Researcher: The target is an AlpA family phage regulatory protein from Spongiibacter: MPEREILNREEVAALLGIAPQSLTNRIARGGPFPPYRELSPRCRVWLRSDVESWISTMPKRASASRKARNFRAAR

The starting antibody Fv, numbered sequentially along each chain, is: VH: QVQLQESGPGLVKPSQTLSLTCTVSGYSITSVASWNWIRQHPGKGLEWIGYILSAGLTSYNPSLKSRVTISRDTSKNQFSLKLSSVTAADTAVYYCARRHRDDDYWGQGTLVTVSS VL: DVVMTQSPLSLPVTLGQPASISCRSSQSLVLIEGLNFLEWFQQRPGQSPRLLIYGASNRASGVPDRFSGSGSGTDFTLKISRVEAEDVGVYYCYQTYKSPYTFGQGTKLEIK

Here is the predicted structure of the unmutated complex.
Amino acid sequence: MPEREILNREEVAALLGIAPQSLTNRIARGGPFPPYRELSPRCRVWLRSDVESWISTMPKRASASRKARNFRAAR
Amino acid sequence: QVQLQESGPGLVKPSQTLSLTCTVSGYSITSVASWNWIRQHPGKGLEWIGYILSAGLTSYNPSLKSRVTISRDTSKNQFSLKLSSVTAADTAVYYCARRHRDDDYWGQGTLVTVSS
Amino acid sequence: DVVMTQSPLSLPVTLGQPASISCRSSQSLVLIEGLNFLEWFQQRPGQSPRLLIYGASNRASGVPDRFSGSGSGTDFTLKISRVEAEDVGVYYCYQTYKSPYTFGQGTKLEIK
Repeated sequence: MPEREILNREEVAALLGIAPQSLTNRIARGGPFPPYRELSPRCRVWLRSDVESWISTMPKRASASRKARNFRAAR
Repeated sequence: QVQLQESGPGLVKPSQTLSLTCTVSGYSITSVASWNWIRQHPGKGLEWIGYILSAGLTSYNPSLKSRVTISRDTSKNQFSLKLSSVTAADTAVYYCARRHRDDDYWGQGTLVTVSS
Repeated sequence: DVVMTQSPLSLPVTLGQPASISCRSSQSLVLIEGLNFLEWFQQRPGQSPRLLIYGASNRASGVPDRFSGSGSGTDFTLKISRVEAEDVGVYYCYQTYKSPYTFGQGTKLEIK
């Protein structure tokens, strides 16, 4: 059931290879971030498979590890 | 091999709801990808309408957000577009597309004309 | 919204000659060095769009090596080293940096 797993900000940031504050900053500035669901005005949640689907639309470099490298470097 | 095909009425009257379905074969719509609707106005460029992700999260172009719904039927391997309160400005060729960074599959497109 | 501006809008080219299409975005599309949220699409007459280039410079599967993309930040270029008859169509740049995702106006490539 990983594709239905609910993730918080820290877990999404880890999947992206960035600090949680960097994710918060991207959301505030409208930069690239996976879309989320709001359970309440102050409660954002992500589903793992939606995050992974969003990641699949992101650009990558030609190297063998480019997906992981791209997200880690984006911090 | 992955194929996408748009279906729905080619003629819609003003104020009605435009409804299109994309039938996907060769790939599950619950697999990791984004499932997009994009339209092309006559003699003009392309406009992104929105997408639905593998667990059902949607994102819409803000210019259309109040009128658009993208949904899916996983049992039929289909995803759909509804656009309410249409006007002549909504006349376009509508495409469904699977977006994955190094793979890209588009339907052939379907012309929808909004006319009385 | 991120505005994507292409130049030229019409590009007549002699067969076998190079072609170059410029795309400028109203804001930066780079997240980090080497990671630009910029794509190029080709639409041949009567066909659906086809992805040519993603990440500003990576050719999509099945795209001939005469197509190349370059640029970073706000200025991007698509080049065709030697234009062939099958290259006739409209070329679009497209950004996925922030919603709404937006296309350029298109550049119509014609053989003169």

Modeller: All structures and outcomes here are computed rather than measured, so real binding may differ.

Researcher: What is the verdict on the first round, heavy R101Q with light Y97S?

Modeller: Predicted to be detrimental. In the parent, heavy R101 in CDR-H3 makes a backbone hydrogen bond with target S56 and lies against target K60, while light Y97 in CDR-L3 rests on target P32. The variant has no reliable pose. Both side chains shrink, but their effects cannot be separated here.

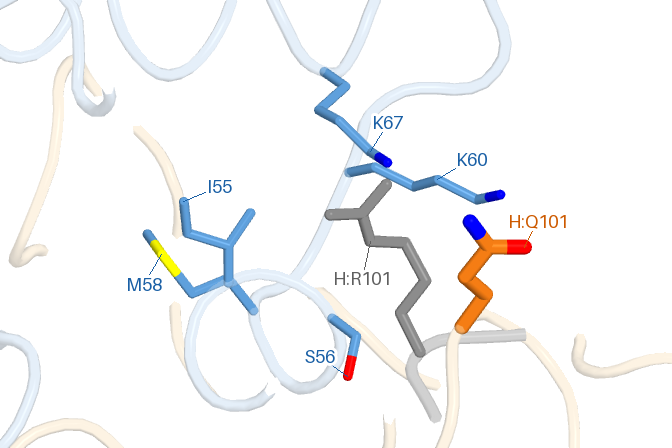
Heavy R101Q overlaid on the parent's pose near target S56 and K60, with the old side chain gray, the new one orange and target residues blue. Each close-up shows one of several predicted models, with close polar atoms joined by dashes; a bond that most other predictions lack is treated as absent in the text.

Researcher: How does heavy A55E alter recognition of the target?

Modeller: Predicted recognition worsens. Heavy A55 in CDR-H2 forms backbone hydrogen bonds with target R37 and D50 and touches target L47. With glutamate, no dependable pose emerges. A larger side chain probably crowds this close approach, and its charge may repel D50.

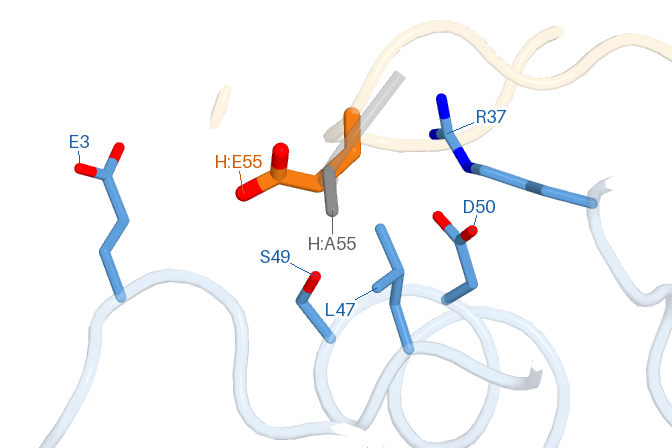
Heavy A55E beside target R37, L47 and D50.

Researcher: Would light G34L impair recognition?

Modeller: No, predicted recognition stays about steady. Light G34 in CDR-L1 only grazes target R61, and leucine finds no lasting contact, so its bulk appears to add nothing. The parent stays.

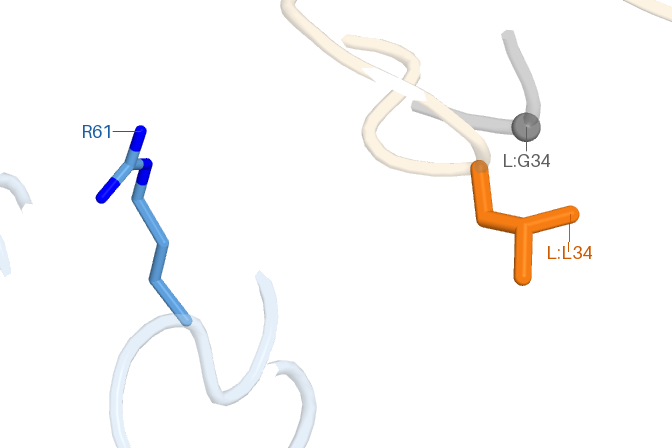
Light G34L near target R61.

Researcher: Your verdict on heavy R101Q with light N58T?

Modeller: Detrimental, by prediction. Light N58 in CDR-L2 hydrogen bonds to the backbone of target K60, which heavy R101 also touches. Changing both may loosen the hold on that stretch, though the pose is too uncertain to tell.

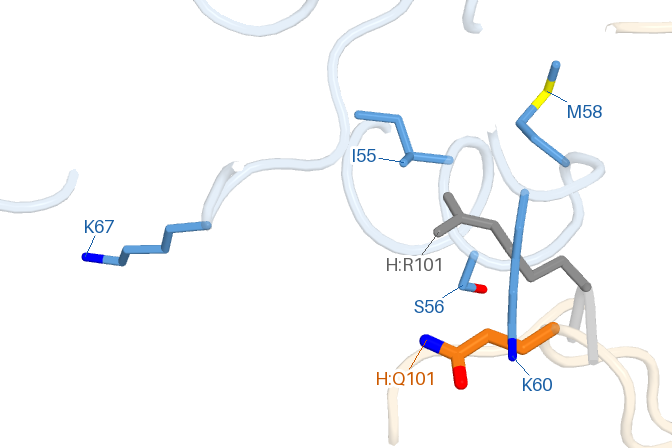
Heavy R101Q near target S56 and K60.

Researcher: What does heavy R101Q alone do to recognition?

Modeller: It probably worsens in the prediction, and again the pose is unreliable. Glutamine could keep the backbone bond to target S56, so any loss suggests that arginine's longer, charged side chain matters.

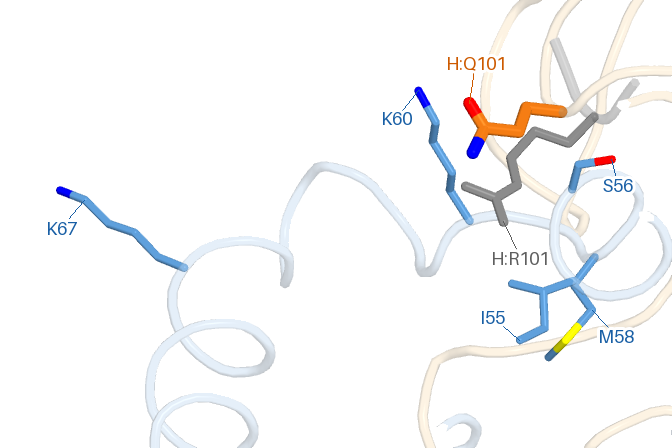
Heavy R101Q with target I55, S56, M58 and K60.

Researcher: Heavy R99H/R101D would impair recognition. True?

Modeller: True, as modelled. Heavy R99 only brushes target T57, whereas heavy R101 engages target S56 and K60. Aspartate might seem a good partner for that lysine, yet no convincing pose results. Losing R101 is a plausible cause, but the histidine may contribute.

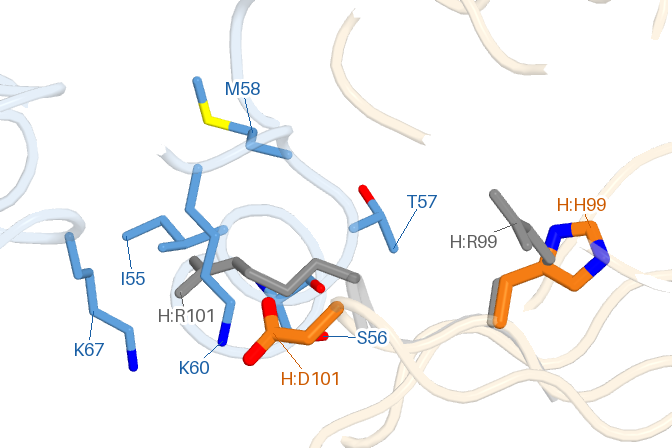
Heavy R99H/R101D overlaid on the parent's pose near target S56, T57 and K60.

Researcher: What is the verdict on heavy L53N?

Modeller: Expected to be detrimental. Heavy L53 in CDR-H2 nestles against target P35, D50 and S53. Asparagine is similar in size but polar, and gives no trustworthy pose. The spot seems to need leucine's nonpolar surface and shape.

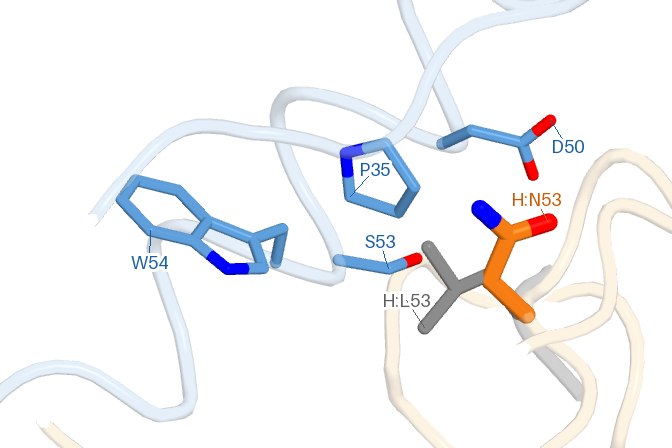
Heavy L53N overlaid on the parent's pose near target P35, D50 and S53.

Researcher: How does recognition change with heavy S31T and light F37H?

Modeller: It is predicted to worsen, with no settled pose. Heavy S31 in CDR-H1 hardly reaches target S53, but light F37 in CDR-L1 covers target P32, M58 and P59. A smaller, polar ring likely suits that hydrophobic patch poorly, although neither mutation is isolated.

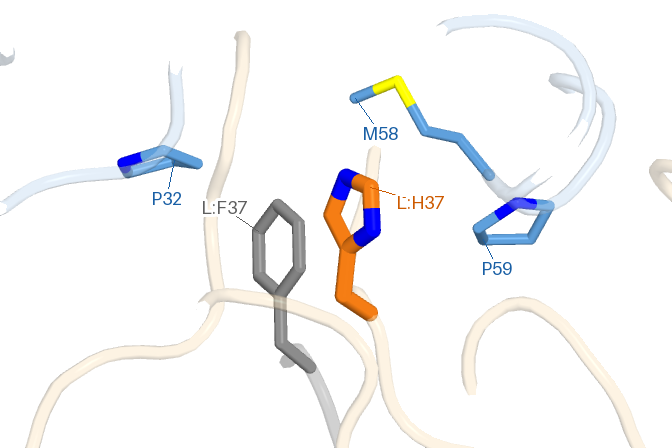
Light F37H facing target P32, M58 and P59.

Researcher: Is it true that heavy Y51D/L53P would impair recognition?

Modeller: Yes, the prediction is poorer and the pose uncertain. Both original CDR-H2 residues lean on target P35. Aspartate replaces a ring with a charge, and proline constrains the backbone, so either could disturb the fit.

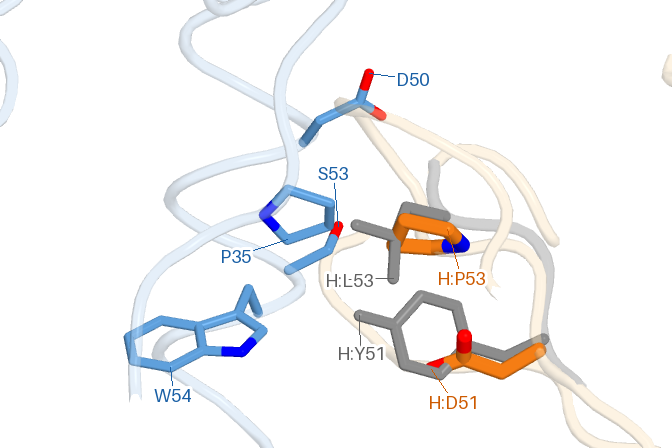
Heavy Y51D/L53P overlaid on the parent's pose near target P35, D50 and S53.

Researcher: And the verdict on heavy S54R with light R59D?

Modeller: Predicted to be highly beneficial, and this becomes the parent. Heavy S54 in CDR-H2 hydrogen bonds to target S49 and S53. Arginine instead lies along both and makes a backbone bond with target D50. Light R59 in CDR-L2 has no stable contact, and aspartate just skims target R66. Heavy V32 gains packing on target S53, and heavy R101 on target S56, while light Y54 loses it on target K60. Both new charges may complement their surroundings, so neither mutation gets sole credit.

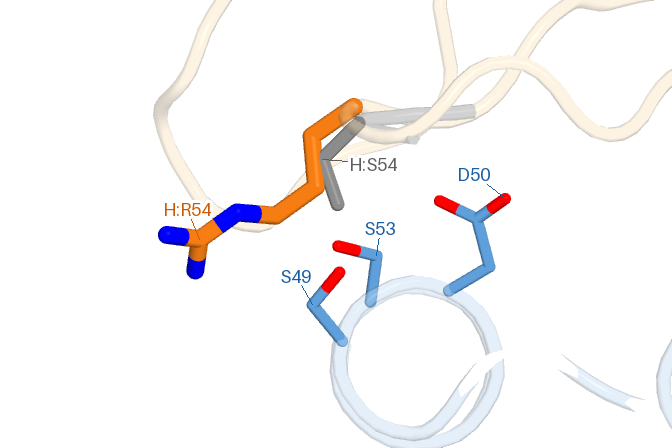
Heavy S54R beside target S49, D50 and S53.

Researcher: How do heavy R101V and light L31Y together affect recognition?

Modeller: Modelled recognition worsens. In this parent, heavy R101 hydrogen bonds to the backbone of target I55 and M58, despite the like charge of target K60 nearby. Valine keeps the backbone bond to target S56 and packs along T57 to K60, but loses those two bonds. Light L31 in CDR-L1 touches target R26 and P32; tyrosine does too, adding hydrogen bonds to target L16 and R26 and packing on M58. Heavy L53 and R54 also lose some packing. The arginine's bonds may outweigh the gains, though the tyrosine could share the blame.

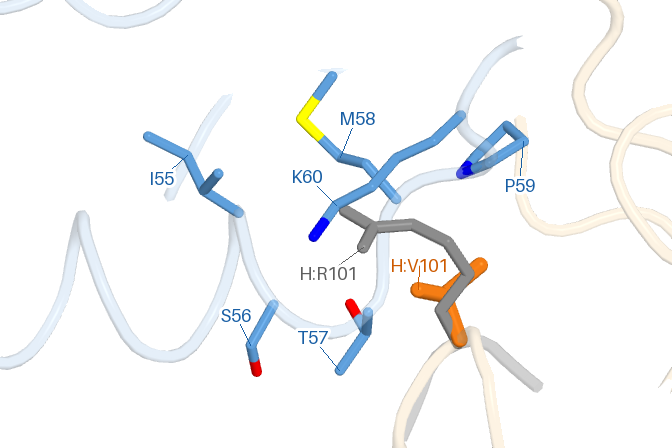
Heavy R101V along target I55 to K60.

Researcher: Heavy V32Y would impair recognition. True?

Modeller: Not true; predicted recognition improves, and it joins the parent. Heavy V32 in CDR-H1 touches only target S53. Tyrosine spans target S49, E52 and S53 and makes a backbone bond with target S56. Covering more of this helix apparently outweighs some packing lost by heavy L53 and R54.

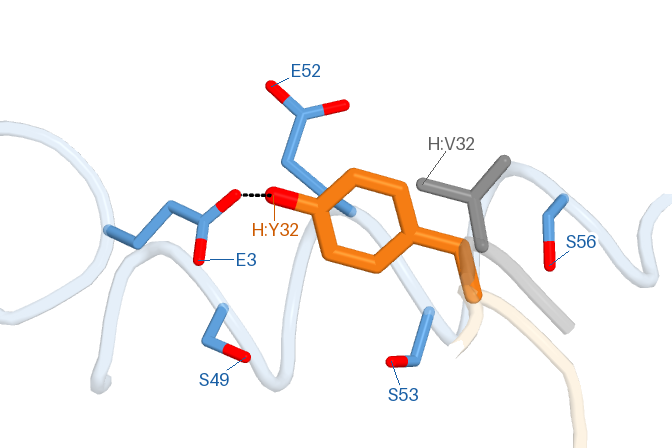
Heavy V32Y against target S49, E52, S53 and S56.

Researcher: What is the verdict on light F37M?

Modeller: Strongly detrimental in the prediction. Methionine keeps target M58 and P59 but loses P32, and heavy H100 and R101 each lose a contact too. Hydrophobicity alone seems insufficient: phenylalanine's broad ring probably bridges the two target loops.

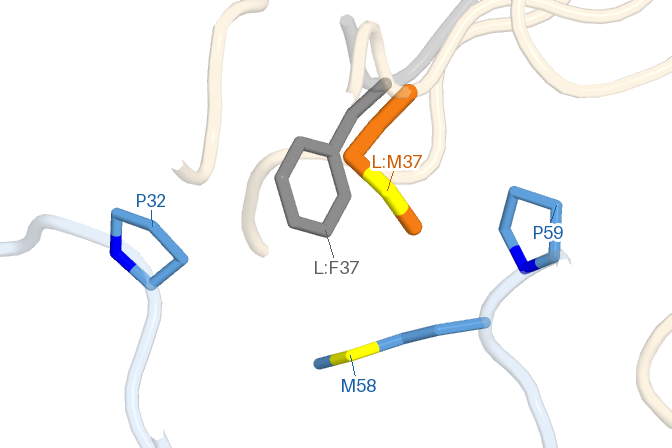
Light F37M near target P32, M58 and P59.

Researcher: How does heavy R54E alter recognition?

Modeller: Predicted recognition worsens sharply. Heavy R54 now forms a salt bridge with target E3 and a hydrogen bond with target S49. Glutamate loses both and only brushes target S49 and S53. With target E3 and D50 nearby, this site appears to favor positive charge.

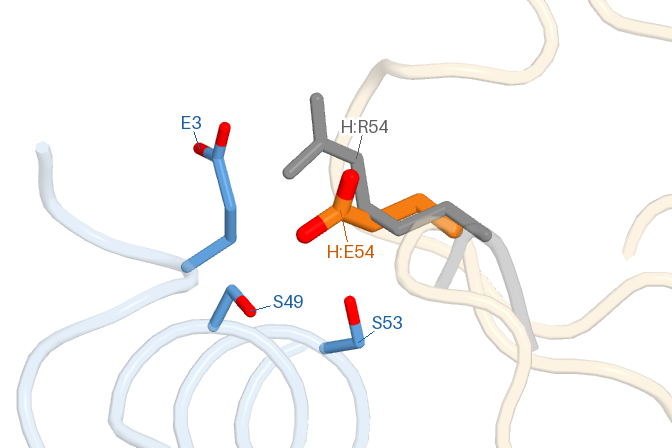
Heavy R54E near target E3, S49 and S53.

Researcher: Would heavy L57T impair recognition?

Modeller: No, it is expected to improve, and the mutation is carried forward. Heavy L57 in CDR-H2 rests against target P35, R37 and D50. Threonine gives up R37 but keeps the others and hydrogen bonds to D50 through both backbone and side chain. A small hydroxyl-bearing residue likely suits that carboxylate better. Heavy Y51 and L53 also regain target P35, and heavy Y32 bonds to target E52, though heavy R54 loses its bond to target S49.

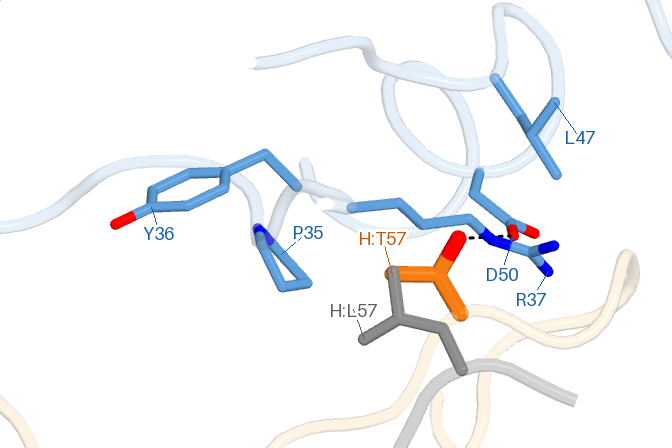
Heavy L57T beside target P35, R37 and D50.

Researcher: Your verdict on heavy A55N?

Modeller: Predicted to be very detrimental. Alanine's backbone bonds with target R37 and D50 give way to an unreliable pose. Since neutral asparagine fares badly as well as glutamate, limited room is a likelier explanation than charge alone.

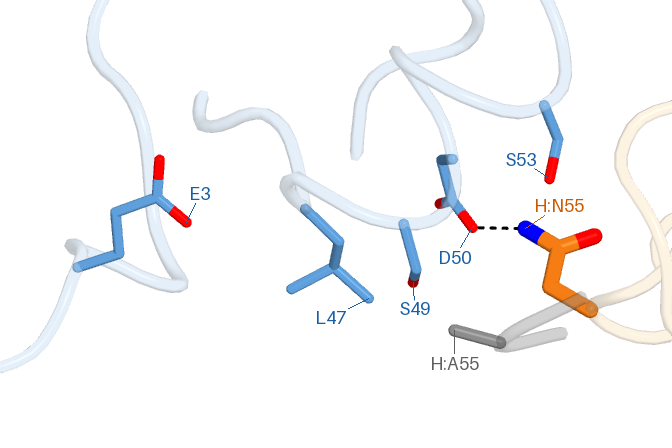
Heavy A55N near target L47, S49 and D50.

Researcher: How does recognition respond to heavy L53I with light G34I?

Modeller: It is predicted to worsen greatly, leaving no credible pose. Heavy L53 fits against target P35, D50 and S53, and light G34 now shares a backbone bond with target A62. Isoleucine branches close to the backbone and could upset either site. Leucine's earlier tolerance at light 34 came in a different parent, so it does not settle which.

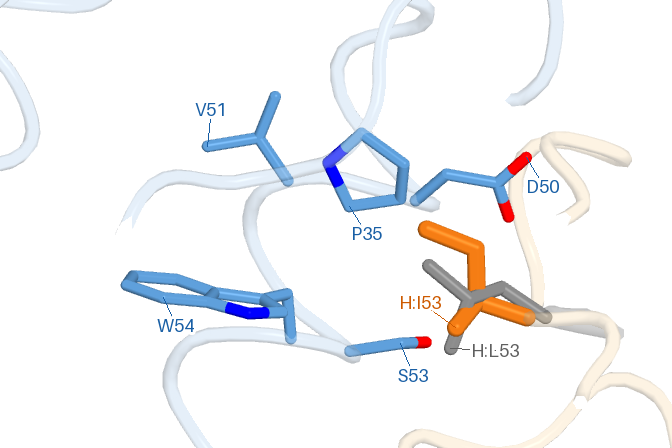
Heavy L53I overlaid on the parent's pose near target P35, D50 and S53.

Researcher: Which design comes out best overall?

Modeller: The one with heavy V32Y/S54R/L57T and light R59D, predicted to be far better than the start, with a confidently modelled interface: VH: QVQLQESGPGLVKPSQTLSLTCTVSGYSITSYASWNWIRQHPGKGLEWIGYILRAGTTSYNPSLKSRVTISRDTSKNQFSLKLSSVTAADTAVYYCARRHRDDDYWGQGTLVTVSS VL: DVVMTQSPLSLPVTLGQPASISCRSSQSLVLIEGLNFLEWFQQRPGQSPRLLIYGASNDASGVPDRFSGSGSGTDFTLKISRVEAEDVGVYYCYQTYKSPYTFGQGTKLEIK

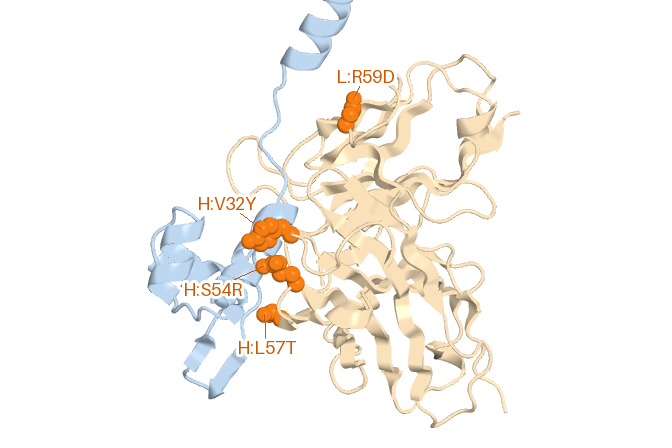
The final complex, with the target pale blue, the binder pale orange and side chains that differ from the start as orange spheres.

Researcher: What does this target want from a binder?

Modeller: The predictions favor a close CDR-H2 fit around target P35 and D50: leucine at heavy 53, a small alanine at heavy 55 and a hydrogen-bonding threonine at heavy 57. Heavy 54 prefers arginine, although its salt bridge to target E3 is absent from the final model. Tyrosine at heavy 32 covers the target helix around E52 and S53, arginine at heavy 101 bonds to the target backbone at I55, S56 and M58, and phenylalanine at light 37 spans target P32, M58 and P59.

They argue against bulk at heavy 55, negative charge at heavy 54, a polar residue at heavy 53, a shorter side chain at heavy 101 and giving up the phenyl ring at light 37.